# Reading a nanobody interface with the nicking enzyme V.NaeI

The starting design is a 121-residue nanobody that sits against a helical stretch of its target and reaches across to neighboring strands and loops. That target is the type II nicking enzyme V.NaeI (vsr) from Lentzea aerocolonigenes.

Target sequence: MSDKSSRAAARARAHASGTYPAPLNAGRSRNMQANRRSGTKPEAALRSALFKLGYRYRKDFLLRLGDGVKVKPDIVFTARKVAVFIDGCFWHVCPDHGRQPTTNEWYWSPKLRRNVERDRTVNQSLTNAGWRVLRVWEHEELQDAVAAVVDTLHHLEHGFDTSAED

Starting nanobody: DVQLVESGGGLVQAGGSLRLSCAASGFTFSEIYMKWGRQAPGKGREWVSDISYSGGSTEYASSVKGRFTISRDNAKNTLYLQMNNLKPEDTALYYCVKDTYQDSSGEIDVWGQGTQVTVSS

In silico complex, binder last:
């Protein structure tokens, strides 16, 4: 146990120290990990706000889709088949904050390209399986993200229920 | 505990072939994109190839495309790299890499310890 924890810690220290390739600069990598370290992740804030409004959902719910696509959306409404993702701006190359790194490009360029492609594959696989997919950026205001989720659920209540379409 | 153990490296003459293997444990292998990376002596690390969950989608660095083939066996939790028509510039420490997609966790890629490939001219 301690030996395995020591190796994991060593790899994390190598990344933080710049021995392991970091994004364009350590600031970008630390910003994403700083959100994690603060204990106030965007997904936790959104989950809490929805729960307080009376919504119930699953977290850590693995969706197995065709062609080996497997994903755990940040919030899953199983009965309504709504999957919500909170996308990190760097990891998913958002239009406002996404940038191609120039430091350690050998690592980040193919990784960021592959993440964008995976987003598209996941969205298509979920849609093909009858899911409504909502992606919100981590930079969005909490109340706007809440409104987007509520509007998505409200739309389904007014127009469609996937079980009723049989 | 994630463990990635590479094997199959060695000394080979230019034009030769090697097959690298990576035994993976400590995670659900079939749910993870996997990669190969390498580091040549005195140089920085380089991404070599990656492969999707099922193996249905593969990508390669331009320097190895057409010569290297990445594959996986999800029943055996093993990643492979078939390296053909090896060149002296392929000499490197080759790493098996567990890729990260779900960014809400803040996880980074996990690298193995590597297996040495040496291509003599």
């Amino acid at each position: 146990m301690s030996d395995k924890s020591s190796r994991a810690a060593a790899r994390a220290r190598a990344h933080a120290s710049g021995t392991y390739p970091a994004p364009l600069n350590a600031g970008r990598s630390r910003n994403m990990q700083a959100n994690r370290r603060s204990g106030t992740k965007p997904e936790a804030a959104l989950r809490s706000a929805l729960f307080k409004l009376g919504y119930r959902y699953r977290k850590d719910f693995l969706l197995r889709l065709g062609d080996g696509v497997k994903v755990k959306p940040d919030i899953v409404f199983t009965a309504r088949k709504v999957a919500v993702f909170i996308d990190g701006c760097f990891w998913h190359v958002c239009p406002d904050h996404g940038r191609q790194p120039t430091t350690n490009e050998w690592y980040w360029s193919p990784k960021l390209r592959r993440n964008v492609e995976r987003d598209r594959t996941v969205n298509q696989s979920l849609t093909n399986a009858g899911w409504r997919v909502l992606r919100v950026w981590e930079h969005e205001e909490l109340q706007d993200a809440v409104a987007a989720v509520v509007d998505t659920l409200h739309h389904l209540e007014h127009g469609f229920d996937t079980s009723a379409e049989d | 505990d994630v463990q990635l153990v590479e094997s199959g490296g060695g000394l080979v003459q230019a034009g030769g072939s090697l097959r690298l293997s990576c035994a993976a444990s400590g995670f659900t292998f079939s749910e993870i994109y996997m990669k190969w990376g390498r580091q040549a002596p005195g140089k920085g690390r380089e991404w070599v190839s990656d492969i999707s969950y099922s193996g249905g989608s593969t990508e390669y660095a331009s320097s190895v495309k057409g010569r290297f083939t990445i594959s996986r066996d999800n029943a055996k939790n093993t990643l492979y790299l078939q390296m053909n028509n090896l060149k002296p510039e392929d000499t490197a420490l080759y790493y098996c890499v567990k890729d990260t997609y779900q960014d809400s966790s803040g996880e980074i890629d996990v690298w193995g310890q590597g297996t040495q490939v040496t291509v003599s001219s």

Residues are numbered sequentially along each chain, without an antibody numbering scheme. All three binding loops take part: CDR1 and CDR2 meet the target around R64, K70 and R114, while CDR3 lies against its K111, R118 and H92. Framework residues rest on target W106 and P110.

Each design adds a mutation to the running best, which at first is the starting nanobody. All structures and outcomes here come from computational prediction, and none is a measurement.

## D99->W

What happens to affinity when D99->W replaces the CDR3 aspartate that forms salt bridges with target K111 and R118? Predicted affinity falls sharply.

The nanobody no longer settles into a reliable pose. Tryptophan removes a negative charge from between basic side chains and adds considerable bulk, and either could be responsible. D99 stays.

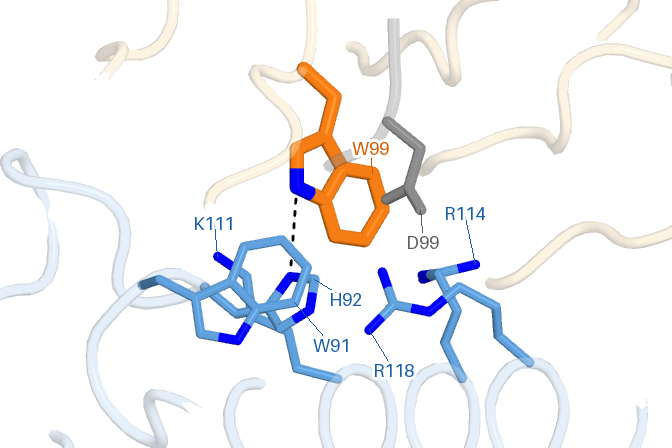
D99->W, with the old side chain in gray, the new one in orange, and target W91, H92, K111, R114 and R118 in blue. In every panel, a dashed line is a polar contact in that particular model; the text counts only contacts that most of the models share.

## I32->L

Does I32->L, at a CDR1 position with no steady target contact, damage the interface? Yes, binding is predicted to suffer.

The complex cannot be modelled with confidence, and the contacts do not explain why so modest a swap matters. The starting design remains the running best.

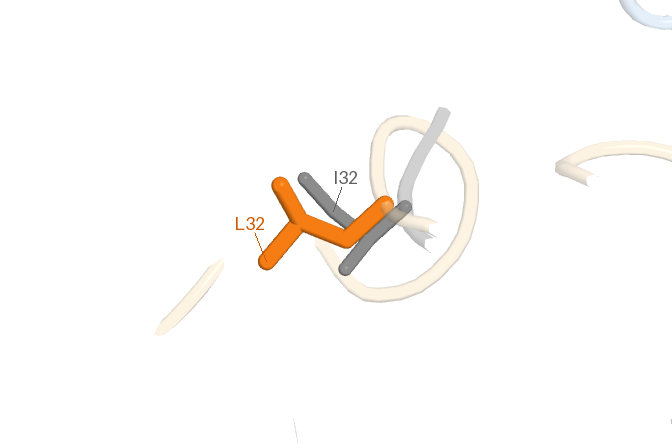
I32->L, with no target residue near enough to be drawn.

## I32->Y

Would I32->Y, at that same unengaged position, help or hurt the interaction? It is predicted to help a great deal, and this design becomes the running best.

The tyrosine lies against target K70 and hydrogen bonds to it. The pose also shifts: binder E31 reaches target G68, binder Q102 meets V71, and binder D103 forms a salt bridge with R11. Tyrosine plausibly offers what isoleucine and leucine lack, a long reach ending in a hydroxyl, though the shift may contribute too.

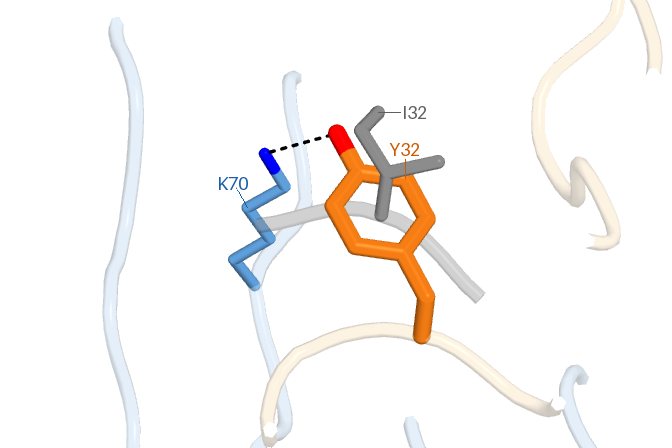
I32->Y beside target K70.

## D50->W

Binder D50, in CDR2, rests against target R114 and pairs with its charge. How does affinity respond to D50->W? Computed affinity drops steeply.

No dependable pose emerges. The likely cost is the lost salt bridge, perhaps compounded by fitting a large ring where a short side chain sat. The mutation is dropped.

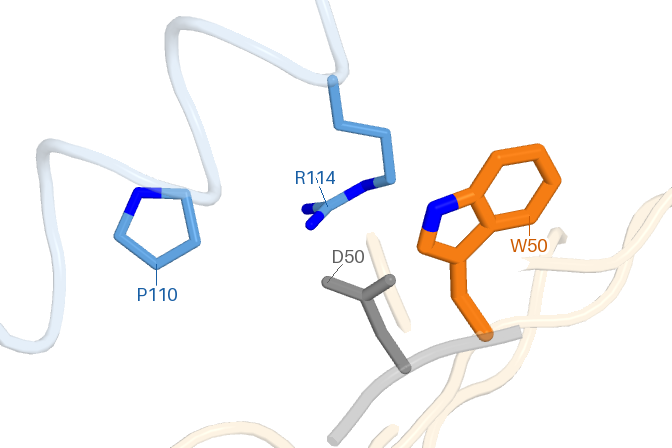
D50->W with target P110 and R114.

## Y33->H

Is the interface harmed by Y33->H, which replaces a CDR1 tyrosine that lies against target R114 and R118 and hydrogen bonds to E117? Yes, predicted binding suffers badly.

The nanobody's placement becomes uncertain. Histidine's smaller, more polar ring probably covers the arginines less well and may fall short of E117. Y33 is retained.

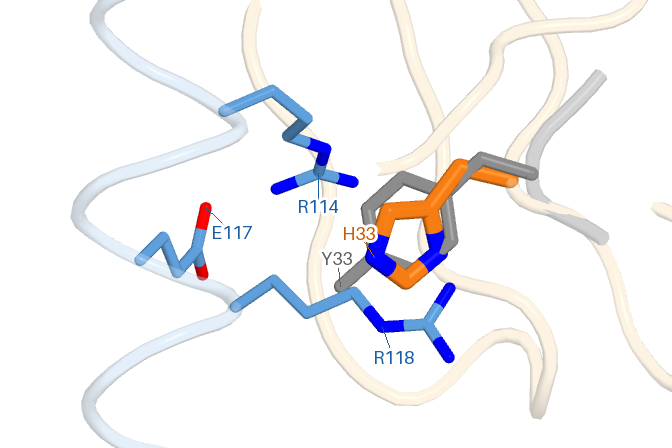
Y33->H with target R114, E117 and R118.

## Y101->M

In CDR3, Y101 nestles among target N115, R118, D119 and V122, hydrogen bonding to D119 and, through its backbone, to W91. Would Y101->M help or hurt? It is expected to hurt severely.

There is no trustworthy pose to inspect. Methionine is hydrophobic, but this site seems to need the flat ring, the hydroxyl or both. The running best keeps its tyrosine.

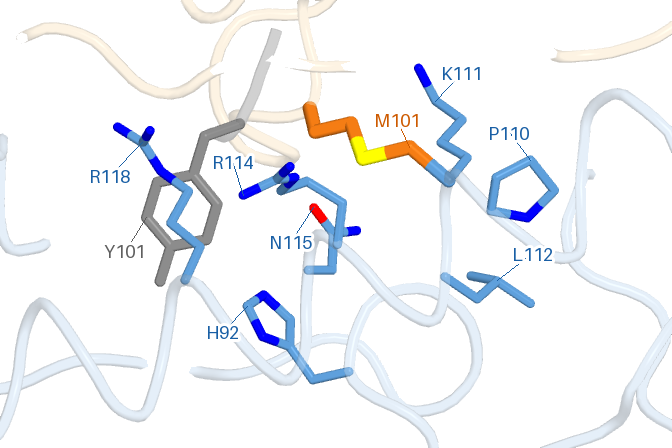
Y101->M with target residues including H92, K111, N115 and R118.

## Q102->H

What does Q102->H do to affinity, given that this CDR3 glutamine touches target V71 and hydrogen bonds to the backbone of K72? Predicted affinity rises slightly, enough to make this the running best.

Histidine instead leans on target W91 and hydrogen bonds to it, while its backbone bonds to H92 and N115. Next door, binder Y101 gains a hydrogen bond to target R135 but loses its backbone bond to W91, and binder E31 loses a salt bridge to target K70. Such trading of contacts may be why the gain is small.

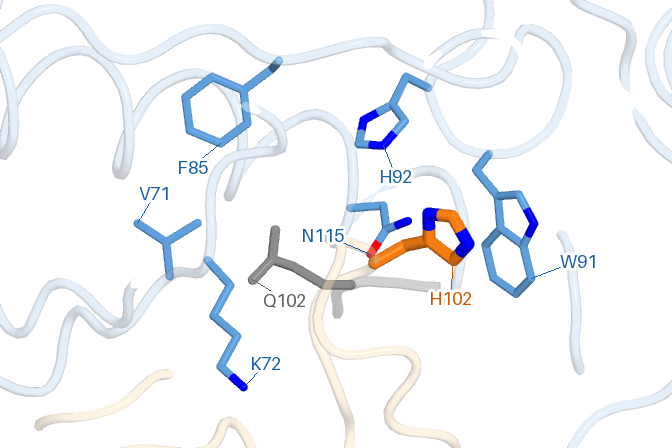
Q102->H with target V71, K72, F85, W91, H92 and N115.

## K35->W

Binder K35, in CDR1, only grazes target Y107 and K111. Does K35->W damage the interface? No, predicted binding holds about level, and the running best is unchanged.

Tryptophan makes contact with target W106, Y107 and R114, and binder Y53 reaches target R118. Meanwhile, binder S57 loses its hydrogen bonding to R114, and the backbone of binder D99 lets go of R118. The added packing may be offset by the cost of accommodating so large a ring.

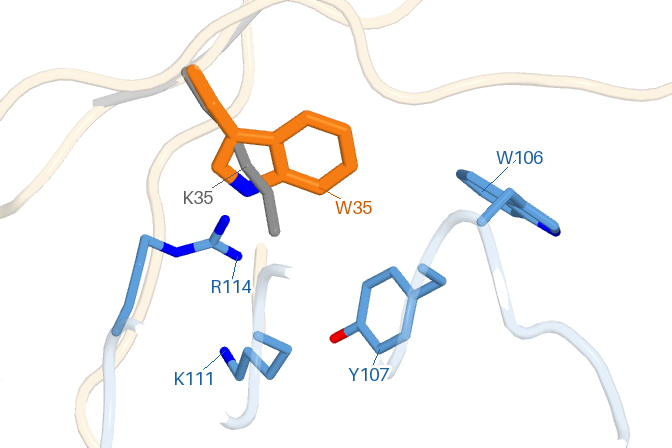
K35->W with target W106, Y107, K111 and R114.

## T100->E

Is T100->E a help or a hindrance, where the CDR3 threonine hydrogen bonds to target K111 through both backbone and side chain? The prediction makes it a major hindrance.

An acid near a lysine sounds attractive, yet no convincing complex forms. Threonine's short, branched side chain may set a local geometry that the longer glutamate cannot reproduce. T100 stays.

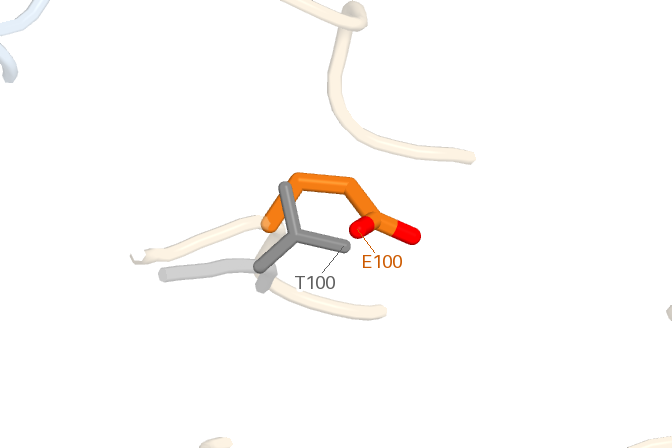
T100->E, with the old binder laid onto the new pose and no target residue close enough to draw.

## K35->E

What happens to affinity when K35->E reverses the charge of the binder lysine at the fringe of target Y107 and K111? Modelled affinity falls a long way, and the mutation is discarded.

Without a reliable pose, the cause is unclear. One possibility is that another acid sits poorly near the binder's own D50 and D99, however basic the opposing surface is.

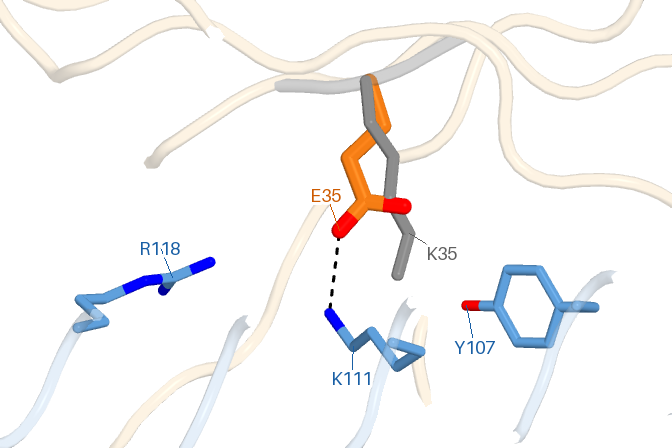
K35->E, with the old binder laid onto the new pose, beside target Y107, K111 and R118.

## K35->Y

Does K35->Y weaken the interface by replacing that same lightly engaged lysine? No, it is predicted to benefit binding, and this design becomes the running best.

Tyrosine settles against target R114, binder D99 gains a salt bridge to that arginine, and binder Y53 reaches target R118. The hydrogen bonds from S57 and the D99 backbone are lost, as they are with tryptophan. Since tryptophan brings no net gain, simply swapping the charge for a ring seems insufficient. Tyrosine may be the size that supports R114 while letting it pair with D99.

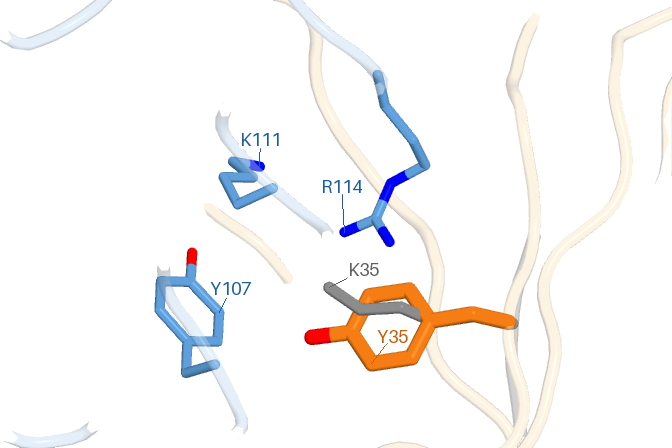
K35->Y with target Y107, K111 and R114.

## S30->I

Would S30->I help or hurt, at a CDR1 serine that just brushes target G68? It is predicted to hurt, so S30 stays.

Isoleucine does make fuller contact with G68, and binder E31 gains a salt bridge to target K70. However, E31 stops packing against target R64, and binder Y101 loses touch with target V71 and H92. The bulkier residue may nudge the nanobody away from better contacts elsewhere.

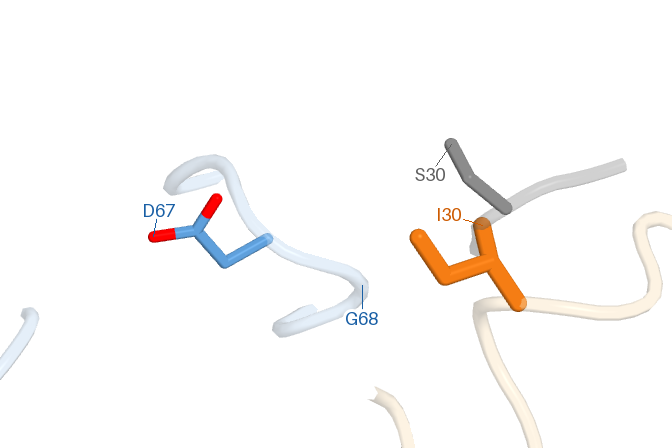
S30->I beside target D67 and G68.

## D50->W alongside Y35 and H102

In the running best, binder D50 now forms salt bridges with target R113 as well as R114. What does D50->W do to affinity in this setting? Predicted affinity again falls sharply, and D50 is kept.

This time there is a pose to read. Tryptophan still touches R114 but cannot supply the salt bridges, and binder E31 loses its hold on target R64 and G68. New contacts, including a salt bridge from binder E59 to target R113, apparently fail to compensate.

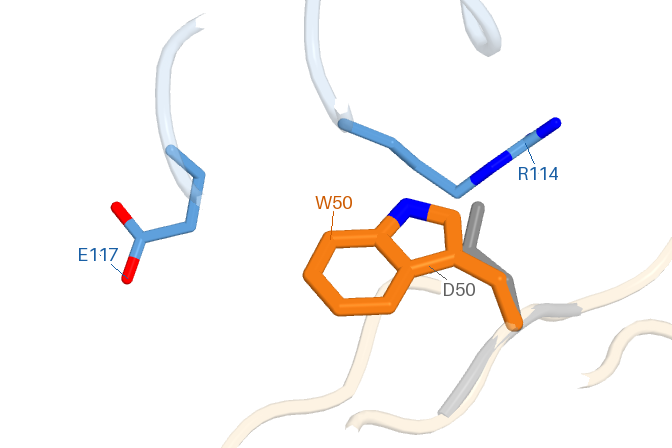
D50->W, with the old binder laid onto the new pose, beside target R114 and E117.

## D99->Q

Does D99->Q damage the interface, now that this binder aspartate pairs with target K111, R114 and R118? Yes, binding is expected to suffer greatly, and the running best stands.

No well-defined pose results. Glutamine is polar and much smaller than tryptophan, yet both fare badly here. That points to the missing negative charge as the shared cause, although aspartate's short length may also matter.

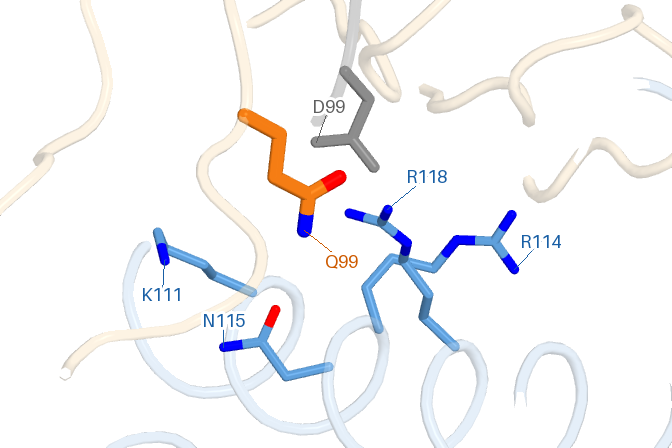
D99->Q with target K111, R114, N115 and R118.

## I32->Y + K35->Y + Q102->H

The best design overall carries I32->Y + K35->Y + Q102->H. Its interface is modelled with confidence, and its predicted binding is far better than that of the starting nanobody.

Final sequence: DVQLVESGGGLVQAGGSLRLSCAASGFTFSEYYMYWGRQAPGKGREWVSDISYSGGSTEYASSVKGRFTISRDNAKNTLYLQMNNLKPEDTALYYCVKDTYHDSSGEIDVWGQGTQVTVSS

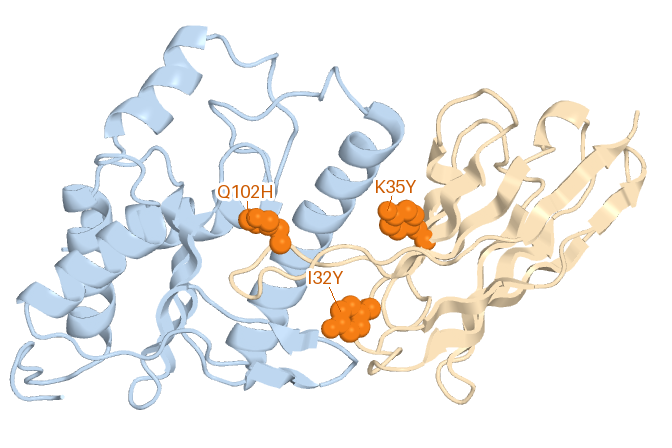
The whole final complex, with the target in pale blue, the binder in pale orange and the side chains that differ from the start as orange spheres.

## What this target wants from a binder

The predictions favor short acids placed precisely against the target's basic helix. Binder D50 pairs with R113 and R114, and binder D99 with K111, R114 and R118. Beside them, threonine at binder position 100 supplies hydrogen bonding to K111.

Around those charges, they favor rings with polar groups. Binder Y33 and Y35 lie against target R114, Y32 engages K70, and Y101 fills the site around D119 and V122. Histidine at 102 adds a slight advantage against target W91. Binder E31, D109 and the framework also make contacts, but no design tests them directly.

The predictions disfavor replacing either key aspartate with a larger neutral residue, trading Y33 for histidine or Y101 for methionine, and placing leucine at 32 or isoleucine at 30. Tryptophan at 35 adds contact without a predicted gain. Glutamate at 35 or 100 fares very poorly, so even this basic surface appears to reward negative charge only where the geometry suits it.